Engineer: The target is 1-(5-phosphoribosyl)-5-[(5-phosphoribosylamino)methylideneamino] imidazole-4-carboxamide isomerase from leotiomyceta.

Target sequence: MLGPGNEEAAREALRAWPDGLQVGGGINDKNAKEWIEAGANKVIITSFLFPDGKFSQERLDAVLNALGNDKERLVIDLSCRRRGEDSWFVAMNKWQTITDMEINQESIQKLEPYCSEFLIHAADNEGLQKGIDERLVEKLAQWASIPVTYAGGGRNLEDLETVKRLSSGKVHLTIGSALDCFGGSGVKLDDCTRWNRAQAS

Starting minibinder: RPRAAVLLLASNGKVYLFIDDDDDDDLVLAFDDFTRRPEPPSVSAEVDPKKGTLDLFIRVDGRERRVTFDLDPRR

The two are predicted to dock like this:
């Protein structure tokens, strides 16, 4: 769930940029429409779809129904853990619970009709500065026909170039650093912003 | 204890703010692709360790808004 004060802060952010933000965290079929009405462009859903570590088609149908059956309002956010060379499973509860859904062509194509974007976290690569899961990037580019944003191990501008090359531009890498009192390092956000703007021109 | 915050820039122009919640899904805000706007929006963040807060500054169409998130729920 969003913290008590942070739900209101999120709503304030949505008002600052109406129809310009996506929002996630504790979103389900009962509140998804309210977040759109508060100004969110899309809602981001993750753990709601996996009660007790099992994928629920009923819950996916329910949240999409709450959004007026408009897939352009939904982003599906999946965290995954590697279980083999070409095998990843969706994980929940801060990656402590491996669910029954393998991330593969079948599962990605099953979810695509319900959402406009995927956000994929490679849990094994986050927070360890190990670099990106290149094989996962390649596979996501083969499996998905809608935009995919990848989070996990991105550290520098070379990684941005690598992901663009490996995915033919279909997978979008995230890079950044911690913003708490512990500090972050490795890449300046200004450099990433300049890189992105150069790609658009 | 204190919530971790991560700001990520995606190669499609989106910026993501994640605020960790120990017991629940993270709060996620994703900012749209800057390159699709006539005047690019900007976002920046400042952490105040003494207050345990994160200030998010959102500038759109020449107006800047300040939004404050709580990183220390035990205060």

Analyst: Every structure and outcome here is a computed prediction, not a laboratory measurement.

Engineer: The first mutant is N12->L + I19->L + F31->L + F69->M. Binder N12 touches target H172, I19 grazes target N6, F31 meets target W17 and L21, and F69 covers target N6, A9 and A10.

Analyst: It comes out far behind in the prediction. L31 keeps its partners, but M69 holds only target A9. The binder shifts, losing backbone hydrogen bonds to target S177 and L179. Removing the ring at 69 may contribute.

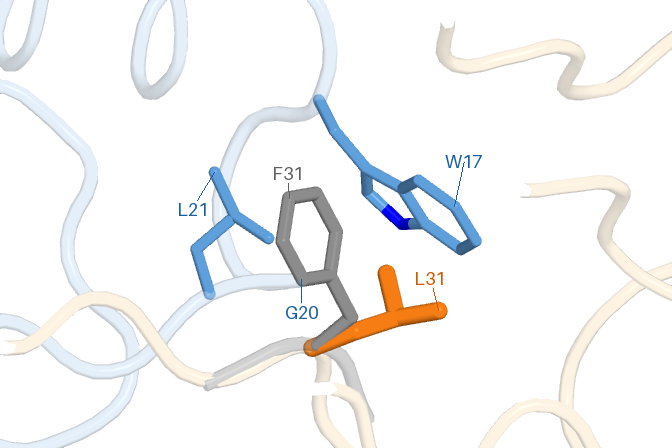
F31->L near target W17 and L21, with the old side chain gray, the new one orange and target residues blue. Each close-up shows one of several predicted models, with close polar atoms joined by dashes; the text follows the consensus of the predictions, so the two can differ.

Engineer: What about D20->G + D21->E? Both loop residues bind target K94, D20 by a salt bridge and D21 through its backbone.

Analyst: The prediction is level, so the starting design remains the baseline. E21 keeps the backbone bond. The salt bridge goes but seems dispensable, perhaps because binder D26 also pairs with K94.

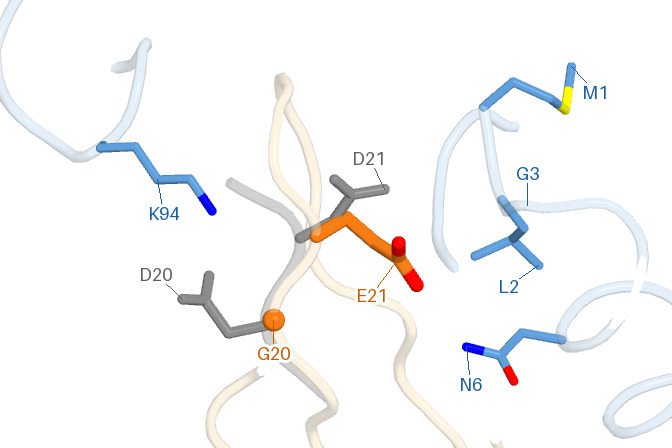
D20->G and D21->E near target M1, N6 and K94.

Engineer: Next is S11->W + N12->D + Y16->H + V60->F. S11 hydrogen-bonds to target L173, Y16 lies against target L119, T149 and T174, and N12 and V60 touch target H172 and W17 respectively.

Analyst: This one falls behind. W11 reaches target V171, H172 and W195 but drops the L173 bonds, and H16 retains only target T174. Backbone pairing with target S177 and L179 also goes, so the added bulk apparently cannot compensate.

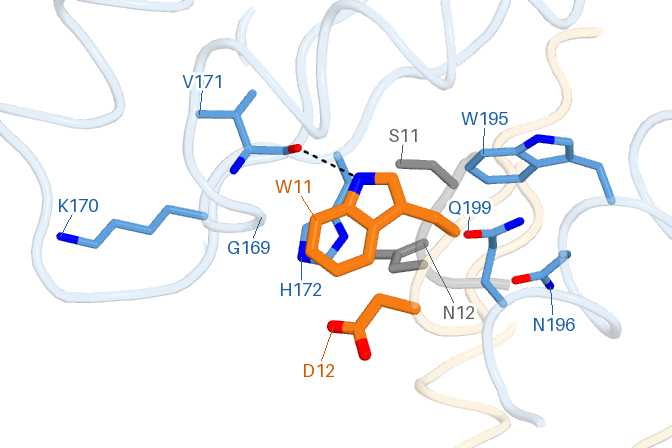
S11->W and N12->D near target V171, H172 and W195.

Engineer: And D25->N + R37->A + T68->N + F69->L? D25 hydrogen-bonds to target S47, R37 and T68 brush target W17 and A9, and F69 covers the target helix at N6, A9 and A10.

Analyst: It lands far behind. N25 has no stable partner, and L69 only skims target A9. Either loss could matter; leucine probably covers those small helix residues less well than a flat ring.

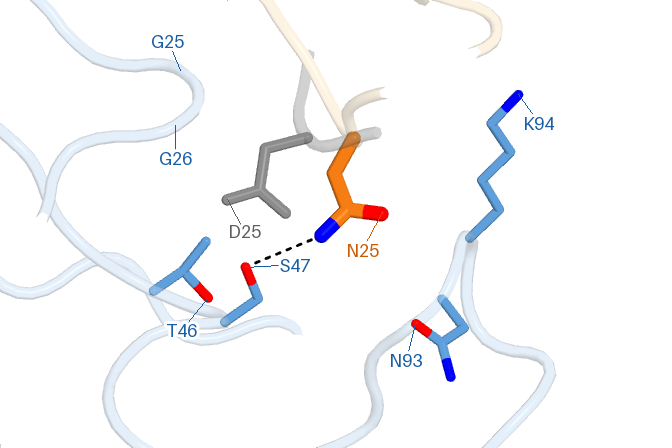
D25->N near target T46, S47 and K94.

Engineer: Take L9->K + K14->R + R65->K + V67->L. L9 rests on target C192, T193 and N196, and K14 pairs with target E117. R65 touches target A16, and V67 target A9, E12 and A13.

Analyst: Neither ahead nor behind. K9 keeps its backbone bond to target I175, R14 preserves the salt bridge, and K65 adds one to target E12. L67 loses target A9, so gains and losses may cancel.

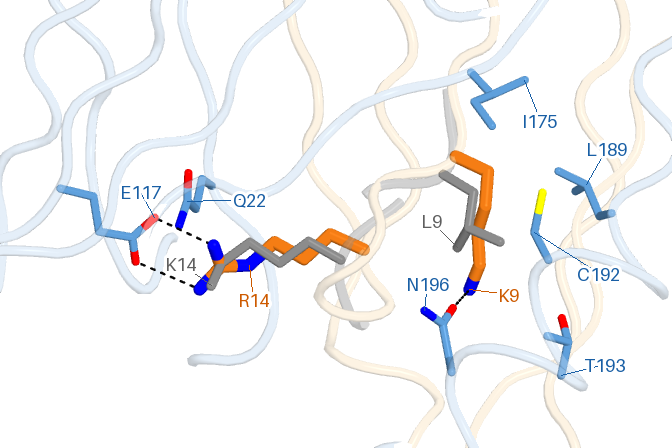
L9->K and K14->R near target E117, C192 and N196.

Engineer: How about S11->A + Y16->D + D20->N + F31->L? Their target partners include L173 for S11, L119 and T149 for Y16, K94 for D20, and W17 and L21 for F31.

Analyst: The mutant trails the baseline. A11 loses the L173 bonds, D16 scarcely reaches T149, and pairing with target S177 and L179 disappears. A short, charged aspartate probably suits the partly hydrophobic surface beneath Y16 poorly.

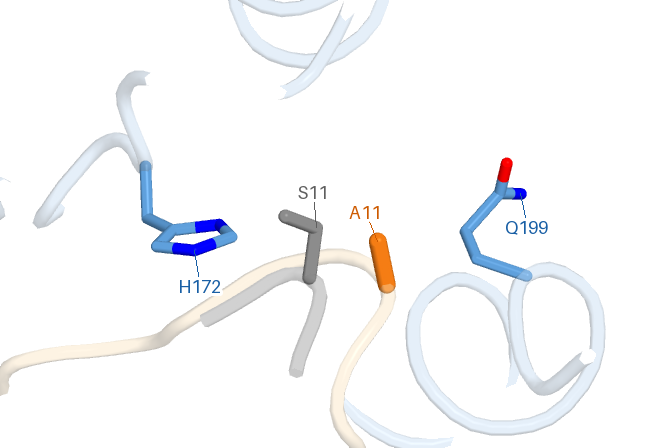
S11->A near target H172 and Q199, with the old binder overlaid on the new pose.

Engineer: Then F31->S + F69->V, replacing the rings against target W17 and L21 and against target N6, A9 and A10.

Analyst: That comes out far behind. S31 loses L21, V69 hardly reaches the helix, and binder D70 loses its backbone bond to target N6. Lost hydrophobic burial is the likely cause, with either mutation possibly responsible.

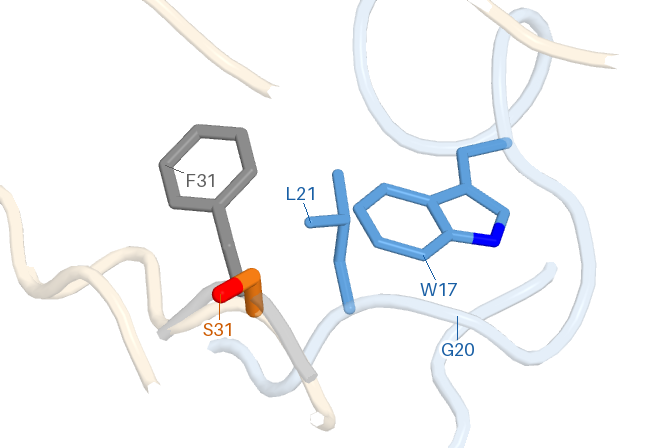
F31->S near target W17, G20 and L21.

Engineer: What does V28->I + R65->H do? Strand residue V28 pairs with the backbone of target G24 and touches target I44, while R65 rests on target A16.

Analyst: It comes out ahead and becomes the baseline. Both positions keep their partners, so the contacts don't explain the gain. Isoleucine's extra carbon may fill space beside I44, but H65 could equally be responsible.

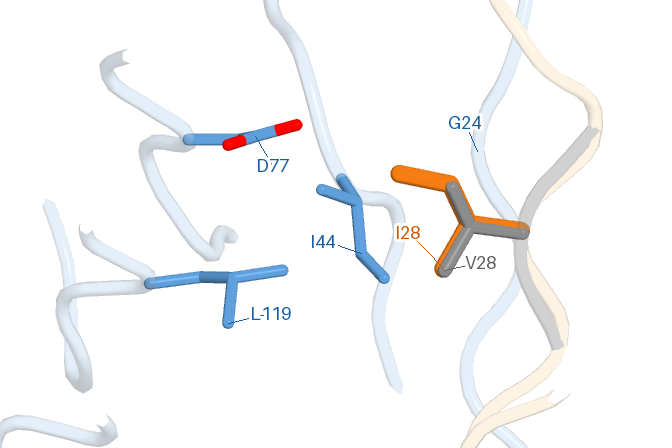
V28->I near target G24, I44 and L119.

Engineer: On that baseline, consider D21->Y + L29->V. D21's backbone bonds to target K94, and L29 sits against target V23.

Analyst: The prediction puts it behind. Y21 keeps its bond and adds one to target N6, but V29 loses V23. Valine may be too short there.

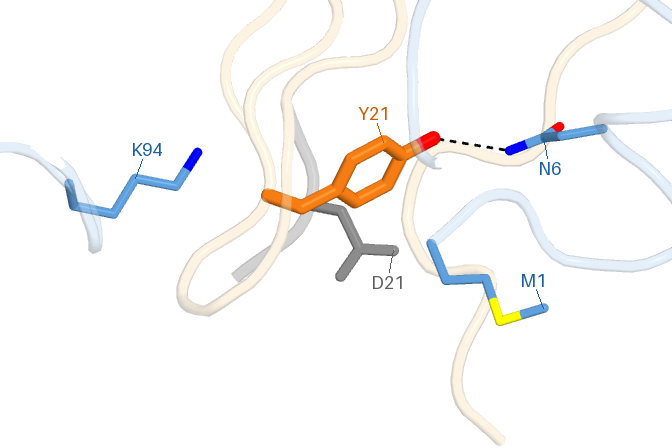
D21->Y near target M1, N6 and K94.

Engineer: Next comes L8->S + F34->L + V43->Y + G52->F. L8 lies along target T174, I175 and G176, and F34 touches target W17. V43 and G52 merely brush target L189 and C181.

Analyst: It holds level. S8 makes only faint contact, while L34 and F52 make no lasting one. Y43 reaches target W17, possibly standing in for F34. Position 8 seems not to need bulk.

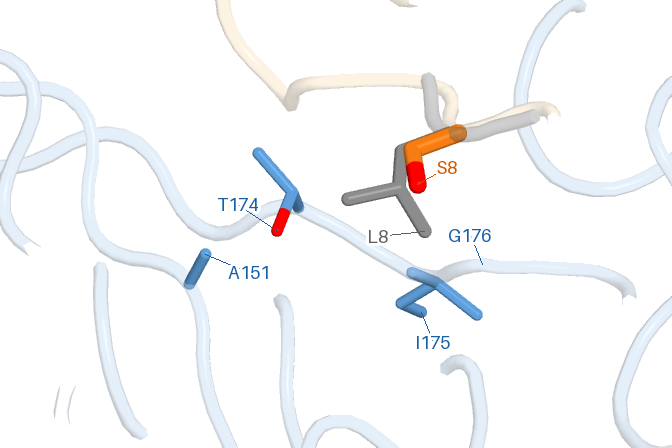
L8->S near target T174, I175 and G176.

Engineer: And N12->D + Y16->F + D24->A + L29->F? N12 touches target H172, Y16 hydrogen-bonds to target T149, D24's backbone bonds to target K94, and L29 meets target V23.

Analyst: Behind the baseline. F29 additionally reaches target A10 and A13, but A24 loses K94. F16 still packs yet has no hydroxyl for T149. Those missing hydrogen bonds may outweigh the added packing.

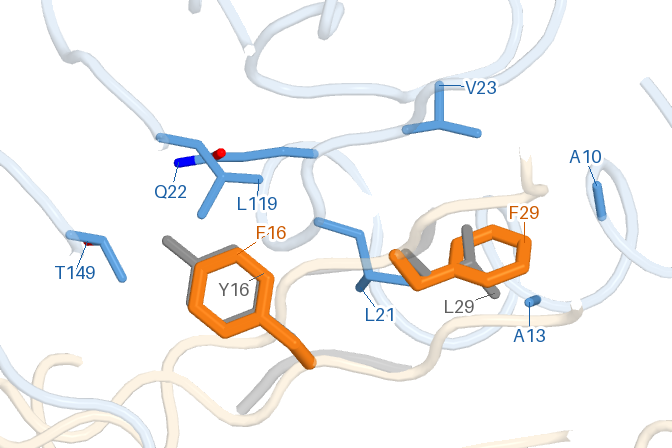
Y16->F and L29->F near target V23, L119 and T149.

Engineer: What about F18->S + A45->G + P49->M + L71->F? F18 covers target L119 and H121, A45 grazes target L179, and P49 and L71 touch target C181.

Analyst: This mutant also finishes behind. M49 keeps C181, F71 loses it, and S18 and G45 make no stable contact. Uncovering L119 and H121 is one plausible cost.

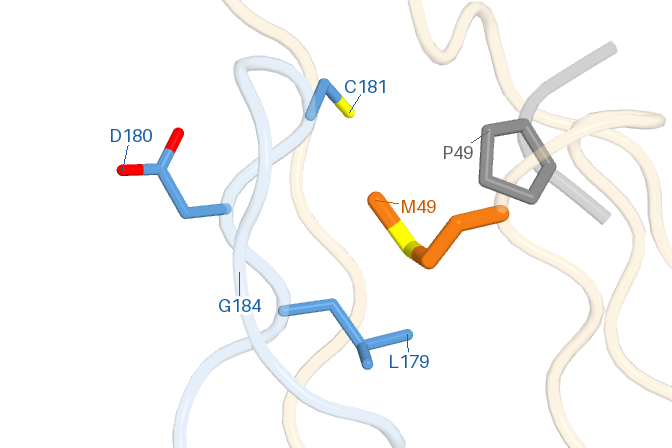
P49->M near target L179, D180 and C181.

Engineer: Now L8->G + L9->V + N12->D + D32->E. L8 lies along target T174 to G176, L9 touches target C192 and N196, N12 meets target H172, and D32 touches target Q22.

Analyst: The prediction places it ahead, making it the new baseline. V9 keeps the backbone bond to target I175 and sits against target L189 and C192, while E32 hydrogen-bonds to Q22. Binder V6 and A10 gain target G176 and T174. Smaller residues may let this strand settle closer, though no mutation is isolated.

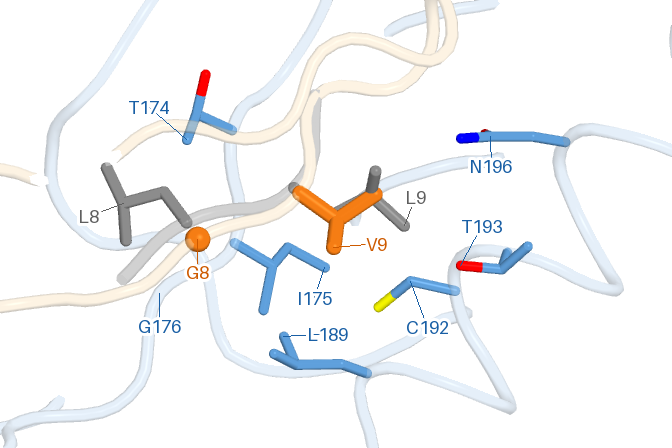
L8->G and L9->V near target I175, L189 and C192.

Engineer: From there, P2->W + D22->K + E32->Q + P49->I? P2 has no stable partner, D22 brushes target K94, E32 bonds to target Q22 near the like-charged E117, and P49 touches target C181.

Analyst: It ties with the baseline. Q32 sheds the charge and bonds to target N41 instead, I49 loses C181, and W2 finds no partner. These positions look tolerant, unless the effects offset.

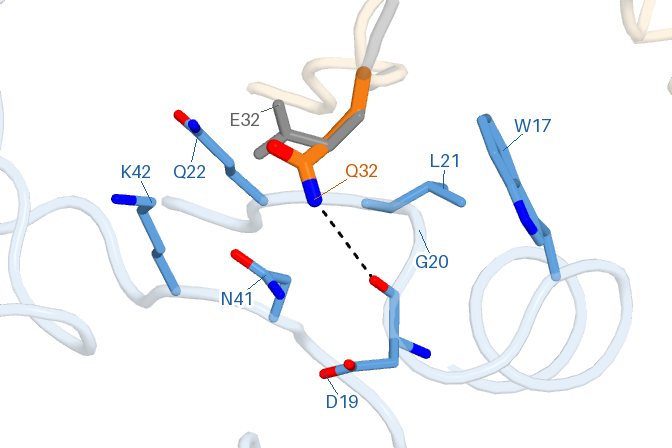
E32->Q near target G20, Q22 and N41.

Engineer: Consider D20->H + I28->N + F31->M + V67->L. D20 pairs with target K94, I28 touches target G24 and I44, F31 meets target L21, and V67 spans target A9, E12 and A13.

Analyst: It drops behind. N28 retains its backbone bond but loses I44, L67 loses A9, and binder positions 20 and 26 lose their salt bridges to K94. A polar amide probably fits poorly beside hydrophobic I44.

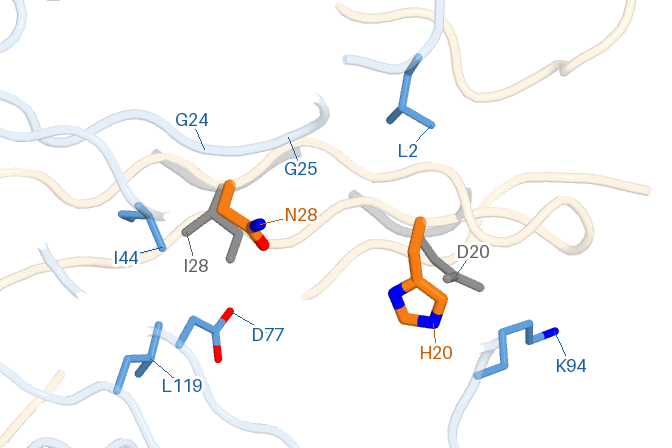
I28->N and D20->H near target G24, I44 and K94.

Engineer: How does A10->I + K14->R + L29->F + F69->M fare? Binder A10 touches target T174, K14 pairs with target E117, L29 meets target V23, and F69 covers target N6, A9 and A10.

Analyst: It ends up far behind. I10 adds target T149 and H172, but F29 loses V23 and M69 keeps only A9. Every mutant replacing F69 falls far back, which implicates the ring, although other mutations always accompany it.

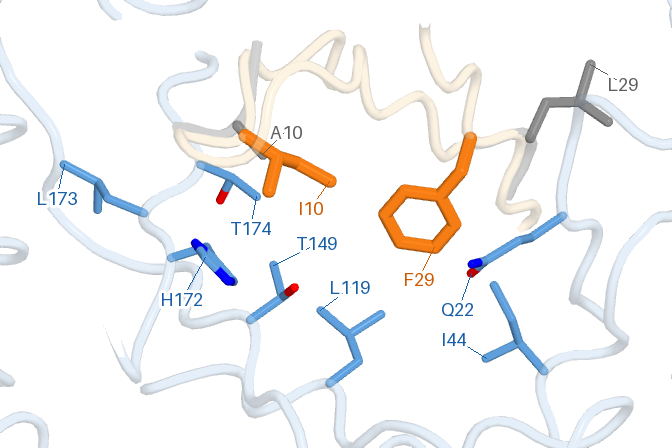
A10->I and L29->F near target Q22, T149 and T174.

Engineer: What of A4->I + Y16->N + D26->R + L27->T? A4 has no stable partner, Y16 contacts target L119 and T149, D26 pairs with target K94, and L27 touches target M1 and L2.

Analyst: The baseline stays ahead. R26 finds a salt bridge with target E126 and hydrogen bonds to target S79 and H121, but N16 and T27 lose their packing. Giving up Y16 may again be costly.

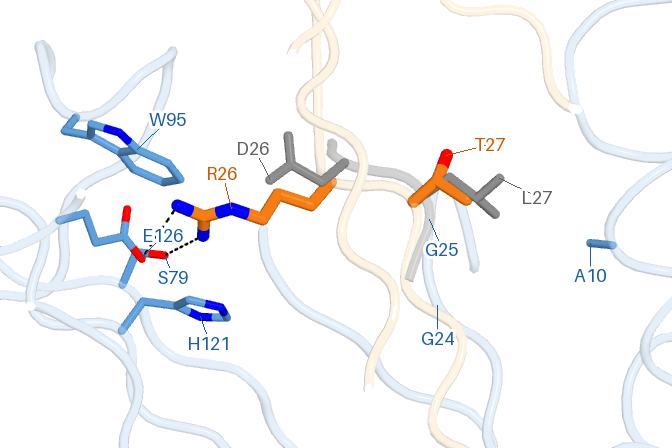
D26->R and L27->T near target S79, H121 and E126.

Engineer: And A10->Y + A45->Q + V67->N + D70->E? Binder A10 touches target T174, A45 grazes target L179, V67 spans target A9, E12 and A13, and D70's backbone bonds to target N6.

Analyst: That comes out far behind. Y10 reaches target L160, C192 and N196, but backbone pairing with target S177 and L179 is lost, and N67 holds only A13. The tyrosine may pry the strand away.

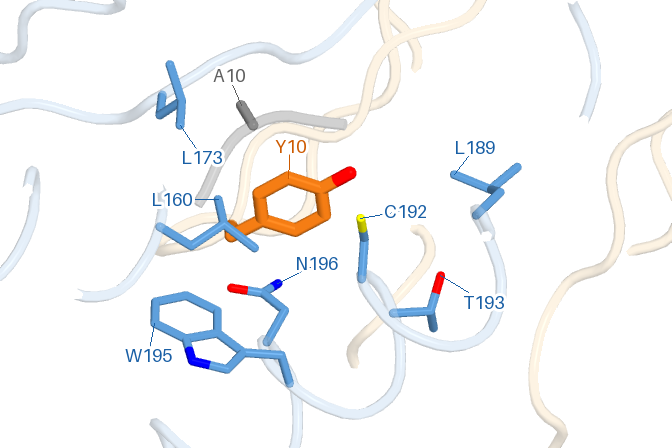
A10->Y near target L160, C192 and N196, with the old binder overlaid on the new pose.

Engineer: Which design is best overall?

Analyst: The one carrying V28->I + R65->H and L8->G + L9->V + N12->D + D32->E, which comes out ahead of the start with a confidently predicted interface.

Final sequence: RPRAAVLGVASDGKVYLFIDDDDDDDLILAFEDFTRRPEPPSVSAEVDPKKGTLDLFIRVDGREHRVTFDLDPRR

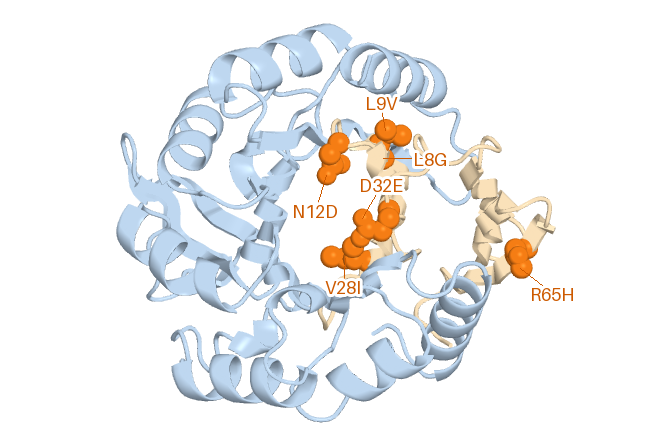
The whole final complex, with the target pale blue, the binder pale orange and the changed side chains as orange spheres.

Engineer: So what does this target want from a binder?

Analyst: The predictions favor backbone pairing along two stretches: binder 5, 7, 9 and 11 with target L179, S177, I175 and L173, and binder 28, 30 and 32 with target G24, Q22 and G20. Small residues suit binder 8 to 10, and S11 is worth keeping.

They also favor binder F69 and a hydrophobic 67 against the target helix, Y16 on target L119 and T149, F18 by target H121, and hydrophobic residues at binder 28, 29 and 31. A positive residue at binder 14 meets target E117, and an acidic loop faces target K94, though D20 appears dispensable.

Avoid replacing F69 or Y16, adding bulk at 10 or 11, or making 28 or 67 polar. These lessons are inferred from combined mutations, and new contacts often fail to offset lost ones in the prediction.